Reading a nanobody's interface with thioredoxin 1

The target is thioredoxin 1 from bacteria, a small protein whose relatives carry out disulfide exchange in the cell. The site considered here poses a mixed chemical problem. Greasy side chains from two helices and a strand form a shallow patch, and lysines and acidic residues sit among and around them. A binder has to cover the grease while giving the charged and polar groups suitable partners. The binder is a nanobody, a single antibody domain that makes most of its contacts through three loops, CDR1, CDR2 and CDR3. Every structure and every binding change described below is a computer prediction, and none has been tested in the lab.

Target sequence: MEEWKPDQLKQSLDNGDKVFLKLWKRGCGICKLSNSATDRMEKNNTHGLTFAKINVDDHPEMLDLAGTGSLPLFFVFADKEKKGMYTGFKGLEKLQEFVDESLS
Starting nanobody sequence: QVQLVESGGGLVQAGGSLRLSCVVSGSISSFNYMGWYRQAPGKQRELVAAIILGVIEDYVDSVKGRFTISKDNAKKTVYLQMNSLKPEDTADYFCNLRDLSRRRYEVWGQGTQVTVSS

Structure prediction before any mutation:
């Protein structure tokens, strides 16, 4: 997954992309546990999503997309709209279900 | 000094539509969060819709598919298009702008009343 700044998210959405976004921070063990799952989801990419991550230590304003500071956070955006938000990591299958439901 | 003026509220029958406007005095480019909130009598103020970082639209579930937030930078205006209105949409509607890069910098409008009759 590519590391982005907030302006890159804005530009991608302005271009009409569907985006899977991970918010993470340094020292987040659960964020690290999710890395292999999100890499596999990017390779298998069943919905034509653009995959990206943003570090909230560097960009704390990104937490205003959610009502929580608990990490990791995952979002699906389509048509410039936040389609869904998922807090934490409970395995690849649950995260893929979240993506499928957000885009249905 | 930034001020927000809401307009477009009123009485409408269920199933009807209204478009709320929030006109910004000063520079709208100073804000990277633009939102509409509502407060019904005896209820807490709740988010209805927001544009975050100038691009991301977020909606409360009860209005998804019916309400659309938008902005016009040239007119310094934030809009809320409200379609398929229901009596439970009856509330005071408030415009809120924030600069998320500056802690606790936000501006509120005075509100516009929406009443949806059955």
């Amino acid at each position: 997954m590519e590391e982005w700044k907030p302006d890159q998210l804005k530009q991608s959405l302005d271009n009409g992309d569907k985006v899977f976004l991970k918010l993470w921070k340094r020292g987040c063990g659960i964020c690290k546990l999710s890395n292999s799952a999100t890499d596999r989801m990017e390779k298998n990419n069943t919905h034509g999503l653009t995959f990206a991550k943003i570090n909230v230590d560097d960009h704390p304003e990104m937490l205003d997309l959610a009502g929580t500071g608990s990490l990791p956070l995952f979002f699906v955006f389509a048509d410039k709209e936040k389609k869904g938000m998922y807090t934490g990591f409970k395995g690849l299958e649950k995260l893929q279900e979240f993506v499928d439901e957000s885009l249905s | 000094q930034v001020q927000l003026v809401e307009s477009g509220g009123g009485l409408v029958q269920a199933g009807g539509s209204l478009r709320l406007s929030c006109v910004v005095s000063g520079s709208i480019s100073s804000f990277n969060y633009m939102g509409w909130y509502r407060q019904a009598p005896g209820k807490q103020r709740e988010l209805v819709a927001a544009i975050i970082l100038g691009v991301i639209e977020d909606y409360v579930d009860s209005v998804k598919g019916r309400f659309t937030i938008s902005k016009d930078n040239a007119k310094k205006t934030v809009y809320l298009q409200m379609n398929s209105l229901k009596p439970e949409d009856t509330a005071d509607y408030f415009c809120n702008l924030r600069d998320l890069s500056r802690r606790r910098y936000e501006v509120w409008g005075q509100g516009t009343q929406v009443t949806v009759s059955s």

Residues are numbered sequentially along each chain. In the starting model, CDR2 does most of the work. The binder's I56 sits against the target's L13, L65 and F77, while V55 covers L13 and the lysines K10 and K80. I52 rests on L65, and L53 on M62. D58 forms a salt bridge with K82, Y59 lies against E81, and the backbone of E57 hydrogen-bonds to the backbones of K80 and K82. From CDR3, L100 touches D64. This design is the first baseline; each new design is compared with the best one so far.

1. The first design combines I56L and D58N in CDR2 with R103K in CDR3, and its predicted binding is weaker than the baseline's. I56 covers L13, L65 and F77, D58 pairs with K82, and R103 has no steady contact. The model does not place the new side chains reliably. Asparagine has no charge, so it cannot keep the salt bridge; that may contribute, but three mutations changed together. The baseline stays.

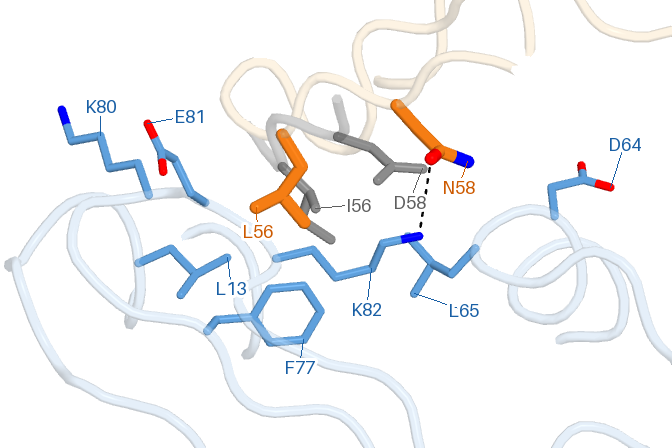
I56L and D58N near the target's L13, L65, F77 and K82, with old side chains in gray, new ones in orange and target residues in blue. Only one of the repeated predictions is pictured each time, with dashes for its possible hydrogen bonds; the description keeps to bonds found in a majority of the models.

2. Here L53M and I56F change two greasy CDR2 positions, and the pair underperforms the baseline in silico. L53 rests on the target's M62, and I56 fills the space by L13, L65 and F77. Where the replacements settle is unclear. Phenylalanine is bulkier than isoleucine and may not fit that space, though L53M could share the blame. The baseline is kept.

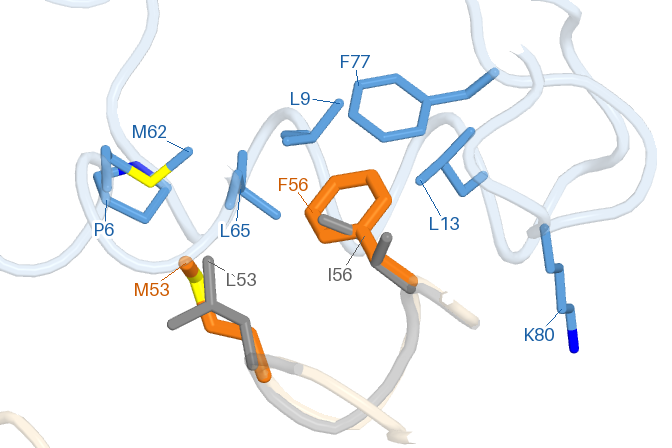
I56F and L53M, laid onto the earlier design's pose, near the target's L13, M62, L65 and F77.

3. I56L and D58N now appear without R103K. Predicted binding is again weaker than the baseline's, so the drop in design 1 does not depend on R103K. The contacts at stake are I56 on the target's L13, L65 and F77, and the D58 salt bridge with K82. The new arrangement is too uncertain to show what replaces them, or which mutation matters more. The baseline is unchanged.

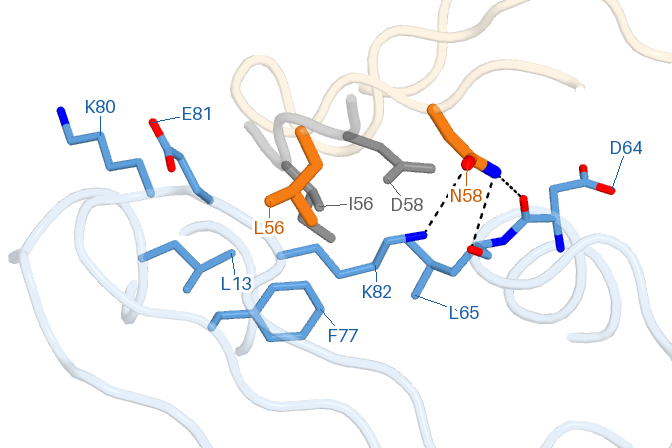
I56L and D58N without the CDR3 change, near the target's L13, L65, F77 and K82.

4. This design pairs I56L with R98K in CDR3, and the combination is expected to hurt. R98 makes no steady contact with the target, and lysine keeps its positive charge. I56, by contrast, sits on L13, L65 and F77. Leucine is just as greasy but branches differently, so the fit may suffer; the model gives no dependable new pose to confirm it. The baseline remains in place.

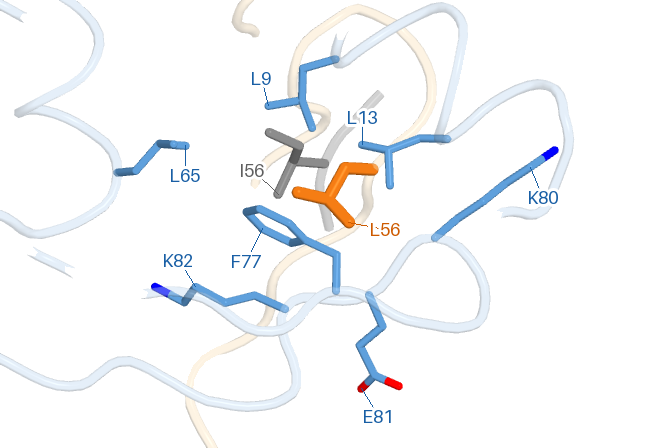
I56L near the target's L9, L13, L65 and F77.

5. F31L in CDR1 joins I56L, and the design is predicted to bind less well than the baseline. F31 has no steady contact in the baseline, so its loss of an aromatic ring has no obvious cost in the model. I56 does have contacts to lose, with the target's L13, L65 and F77, but the variant's own contacts cannot be read with confidence. The baseline stands.

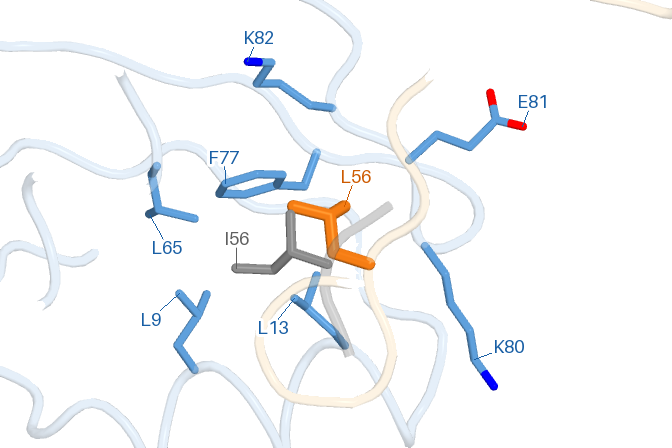
I56L, from the design that also carries F31L, near the target's L13, L65 and F77.

6. Y33N in CDR1 comes with R98K in CDR3, and this design outperforms the baseline in silico. Y33 makes no steady contact, whereas N33 hydrogen-bonds to the target's D64. K98, like R98, has no steady contact. Nearby, I52 gains D64 and L53 gains E61 and L65, while V55 loses L13. A small polar side chain probably suits the acidic D64, although the two mutations are not separated. This design becomes the new baseline, with N33 and K98.

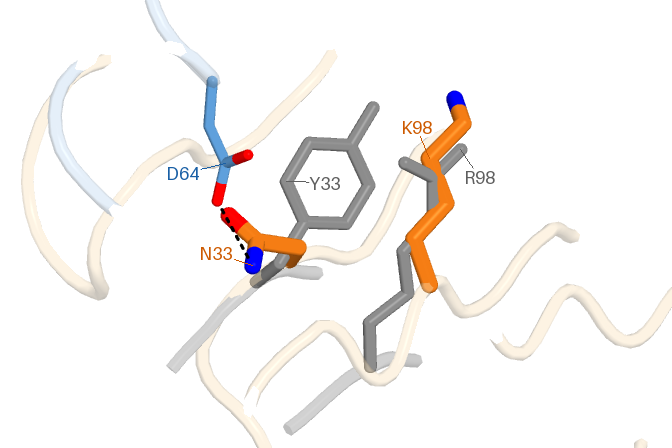
Y33N and R98K near the target's D64.

7. On the new baseline, V55L and I56L replace two neighboring CDR2 side chains, and predicted binding is much weaker. V55 rests on the target's K10, and I56 on L13, L65 and F77. Both replacements are greasy, so the loss is not one of polarity. Altered shape at two adjacent positions may disturb the fit, but the uncertain model cannot show how. The baseline does not change.

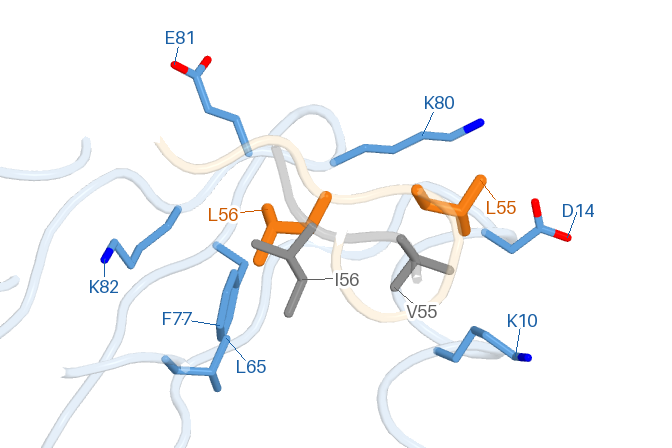
V55L and I56L near the target's K10, L65, F77 and K80.

8. F31L, I56L and Y105T bring together one mutation from each loop, and they are expected to hurt binding badly. Only I56 has steady contacts in the baseline, on the target's L13, L65 and F77. F31 and Y105 have none, so the contacts do not explain so large a drop, and the variant's pose is unreliable. The baseline is retained.

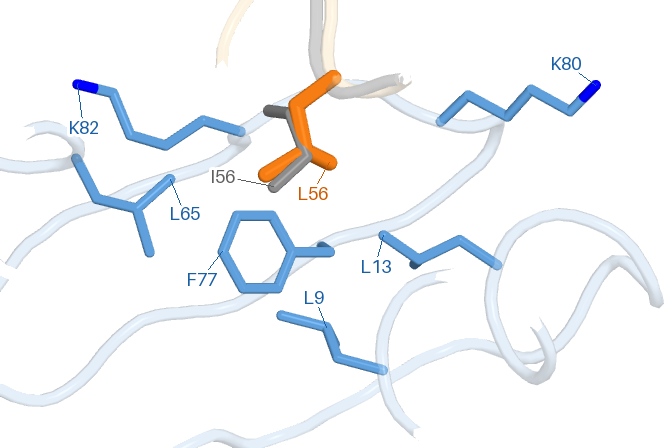
I56L, from the design with F31L and Y105T, near the target's L13, L65 and F77.

9. G54P is added to V55L and I56L, giving three consecutive changes in CDR2, and the design falls far below the baseline in predicted binding. G54 has no steady contact; V55 touches the target's K10, and I56 covers L13, L65 and F77. Proline is much more rigid than glycine and may restrict the loop. Still, V55L and I56L already gave a large drop without it in design 7. The baseline carries on.

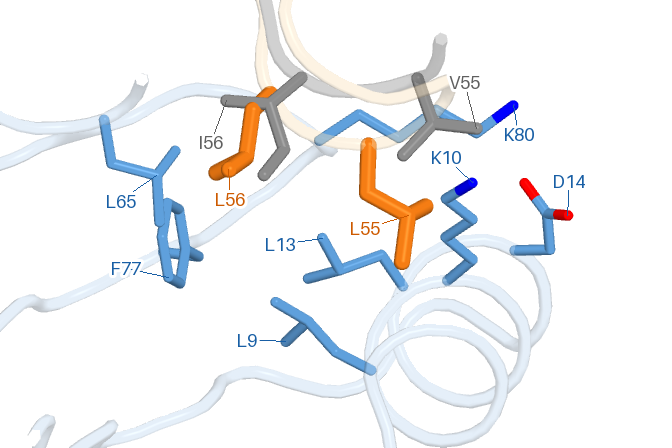
V55L and I56L, laid onto the earlier design's pose, near the target's K10, L13, L65 and F77.

10. I56L and Y105T are tried without F31L, and predicted binding is still much weaker. The large loss in design 8 therefore does not require F31L. I56 rests on the target's L13, L65 and F77, while Y105 in CDR3 has no steady contact. Threonine is smaller than tyrosine and lacks its ring, but with no dependable pose, the contacts do not say why that would matter. The baseline holds.

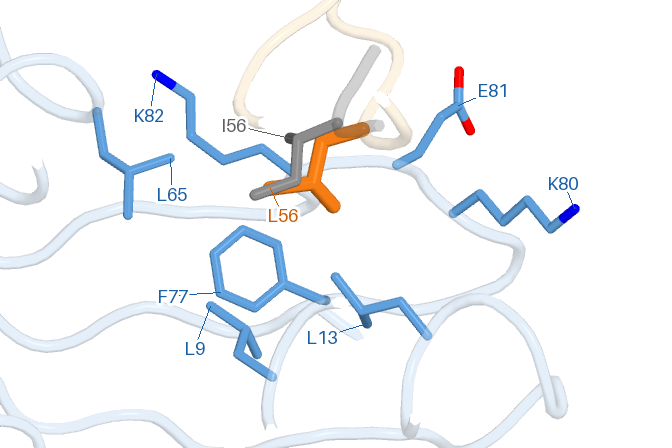
I56L, from the design with Y105T, near the target's L13, L65 and F77.

11. G54P and D58N alter CDR2 while leaving I56 alone, and the design greatly underperforms the baseline in silico. D58 forms a salt bridge with the target's K82, which uncharged asparagine cannot reproduce. G54 touches nothing steadily, but a rigid proline could alter the loop's shape. Either change might be responsible, and the blurred prediction does not choose between them. The baseline is not replaced.

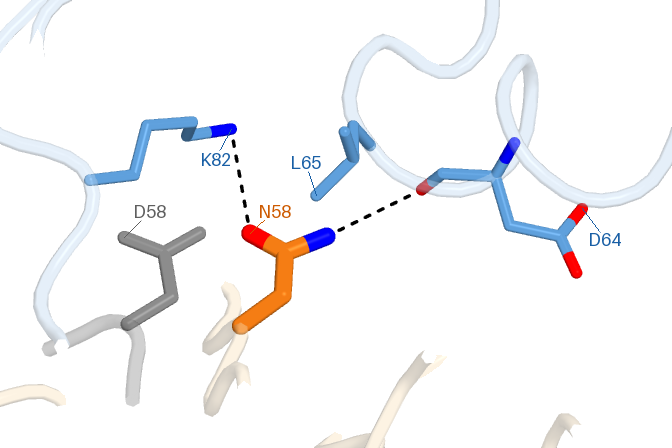
D58N, from the design with G54P, near the target's D64, L65 and K82.

12. This design carries I56L and E57D, and the pair is expected to weaken binding a great deal. I56 lies on the target's L13, L65 and F77. E57 bonds through its backbone to the backbones of K80 and K82, so shortening its side chain does not directly remove those bonds. The contacts leave the size of the drop unexplained, and the new pose is uncertain. The baseline survives unchanged.

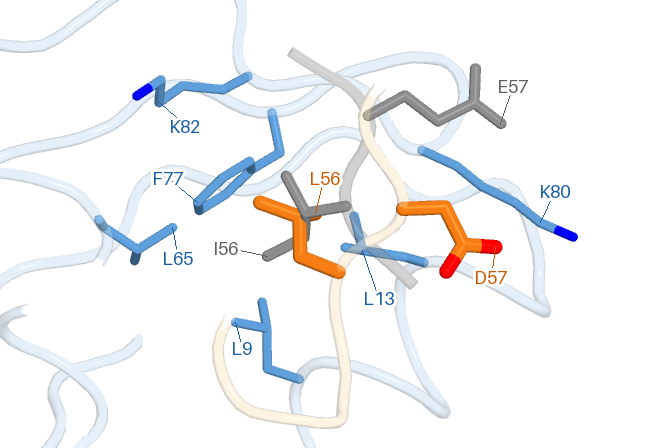
I56L and E57D near the target's L13, F77, K80 and K82.

13. L53Y, I56M and D58W reshape much of CDR2, and predicted binding is far weaker than the baseline's. The backbone of L53 hydrogen-bonds to the target's K10, and its side chain covers E61, M62 and L65. I56 sits on L13, L65 and F77, and D58 pairs with K82. Tyrosine and tryptophan are much larger than the residues they replace, so crowding is plausible, but no firm pose confirms it. The baseline stays.

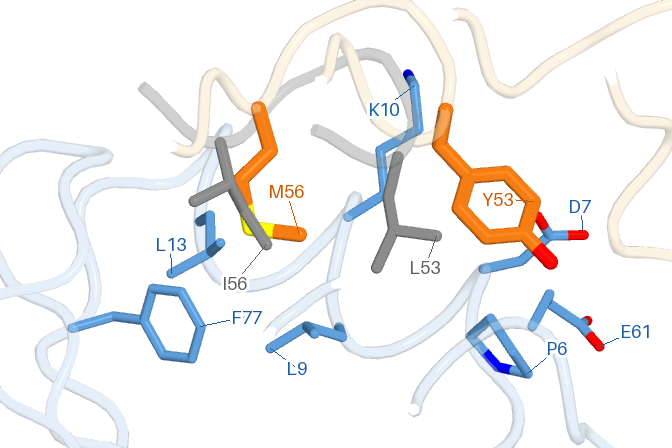
L53Y and I56M near the target's K10, L13, E61 and F77.

14. I52N and L53F are combined in CDR2, and the result falls well short of the baseline in predicted binding. I52 rests on the target's D64 and L65; L53 covers E61, M62 and L65 and bonds to K10 through its backbone. Asparagine offers little grease to L65, which may be part of the cost. L53F also adds bulk, and the model cannot resolve either effect. The baseline is kept.

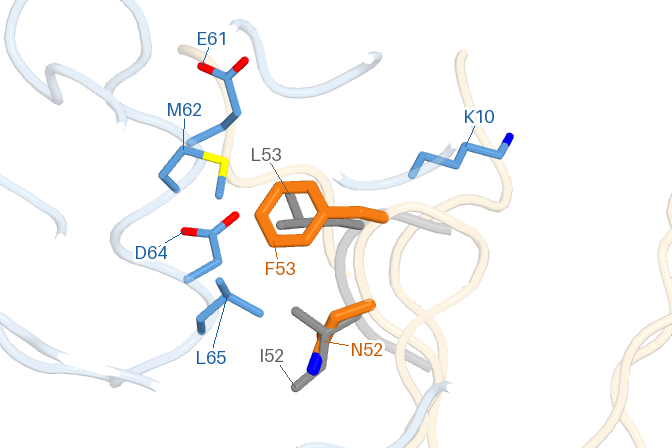
I52N and L53F near the target's K10, M62, D64 and L65.

15. M34W in CDR1 is joined by V55L and D58N, and predicted binding is about level with the baseline's. The binder shifts on the target. N58 trades the D58 salt bridge for side-chain hydrogen bonds to K82 and to the backbones of D64 and L65, and it also rests on L65. L55 swaps K10 for L13. N33 gains the backbone of E61, Y37 gains D64, and L53 gains P6. In return, L53 loses E61 and L65, and E57 loses its bond to K80. W34 touches nothing steadily. Gains and losses may roughly cancel. The baseline is not replaced.

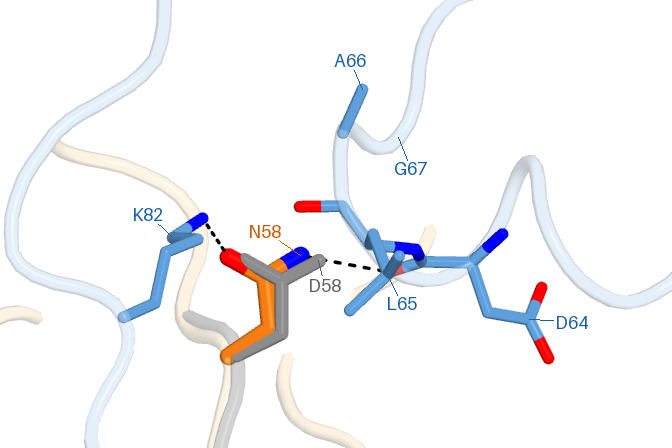
D58N near the target's D64, L65 and K82, with the old binder laid onto the new pose.

16. V55L, I56L and D58N come together, and this design far outperforms the baseline in silico. The binder again shifts. L55 covers the target's K10 and L13, while L56 exchanges L65 for E81 and keeps L13 and F77. N58 hydrogen-bonds to K82 and to the backbones of D64 and L65, and rests on L65. F31 now reaches P6, D7 and K10, although L53 loses E61 and L65, and E57 loses K80. Design 7 had the same two leucines without D58N, so D58N makes the difference in their company, probably because its amide can form several hydrogen bonds. This is the new baseline.

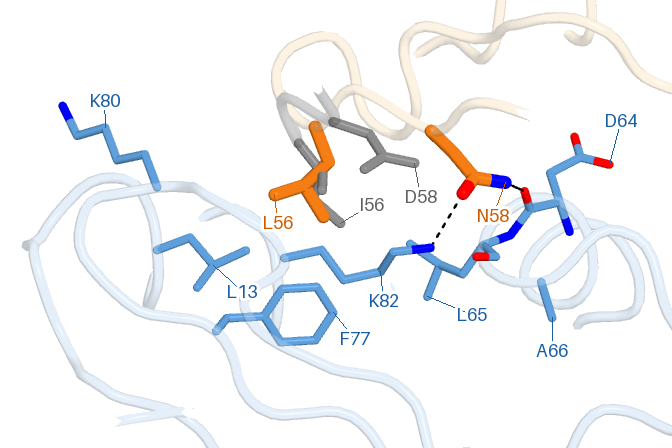
I56L and D58N near the target's L13, D64, L65, F77 and K82.

17. N58W in CDR2 is combined with R104F in CDR3, and predicted binding is much weaker. N58 bonds to the target's K82 and to the backbones of D64 and L65, whereas R104 only grazes D57 and P60. Tryptophan is large and mostly nonpolar, so it is unlikely to replace that polar network. R104F also removes a positive charge, and its share is unknown because the pose is unclear. The baseline remains.

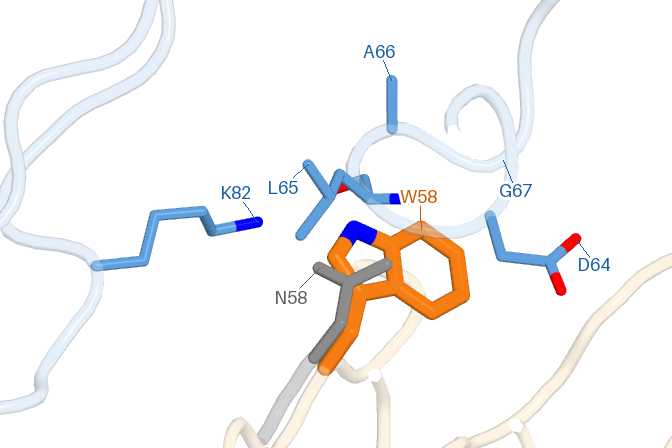
N58W near the target's D64, L65 and K82.

18. L55V, N58E and K98R change two CDR2 positions and one in CDR3, and together they are expected to hurt binding severely. L55 covers the target's K10 and L13, N58 holds its hydrogen bonds, and K98 now forms a salt bridge with D64. Arginine keeps the charge needed there. Glutamate is longer than asparagine and negatively charged, so it may not recreate the bonds of N58. The three effects cannot be separated, and the baseline is unchanged.

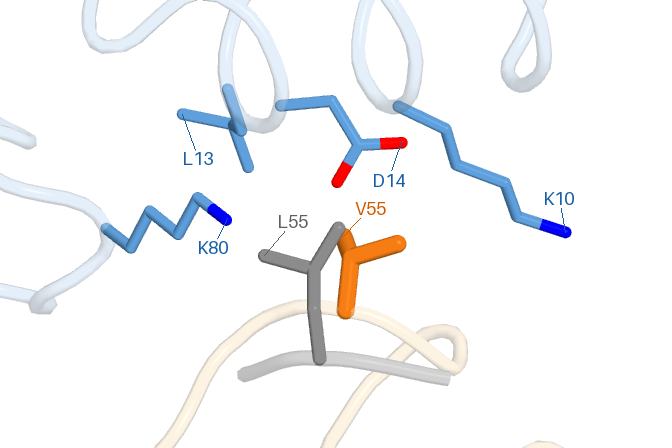
L55V near the target's K10, L13 and K80.

The overall best is design 16, which carries Y33N, V55L, I56L, D58N and R98K relative to the start. Its predicted binding is far stronger than the starting design's, and its modelled interface is held with moderate confidence.

Final nanobody sequence: QVQLVESGGGLVQAGGSLRLSCVVSGSISSFNNMGWYRQAPGKQRELVAAIILGLLENYVDSVKGRFTISKDNAKKTVYLQMNSLKPEDTADYFCNLKDLSRRRYEVWGQGTQVTVSS

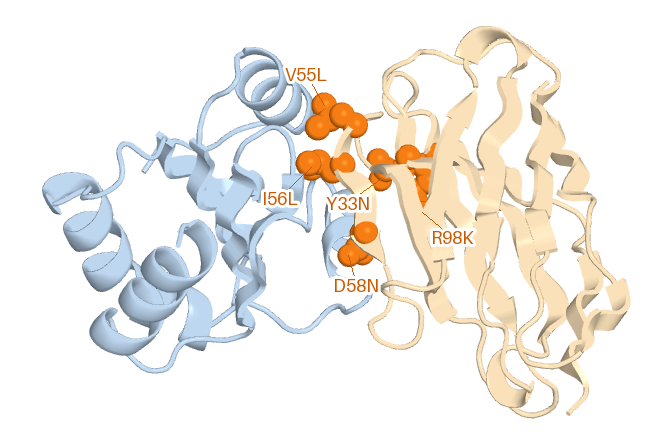
The whole final complex, with the target in pale blue, the binder in pale orange and the side chains that differ from the start as orange spheres.

What this target wants from a binder, as far as the predictions go, is a greasy CDR2 surface with polar groups placed beside it. Positions 55 and 56 carry the center, and leucine is favored at both when N58 is present: L55 covers the target's K10 and L13, and L56 covers L13, F77 and E81. The same leucines without N58 are predicted to do much worse. I52 and L53 are best left greasy and moderate in size, since the larger or more polar replacements tried there all came in losing combinations.

Position 58 favors an asparagine that can bond to K82 and to the backbones of D64 and L65. Its benefit depends on its neighbors, because D58N also appears in weaker designs and in one that merely holds level. Tryptophan at this position, and glutamate in place of N58, appear only in designs predicted to be much weaker.

Around D64, the predictions favor a small polar residue at position 33 and a positive charge at position 98, though Y33N and R98K were never separated. F31 is worth keeping for its contacts with P6, D7 and K10 in the final model. Proline at position 54 is best avoided, with the caution that it was never tested alone. The broader lesson is to judge neighboring CDR2 residues as a set: a mutation that seems harmful in one setting may be expected to help in another.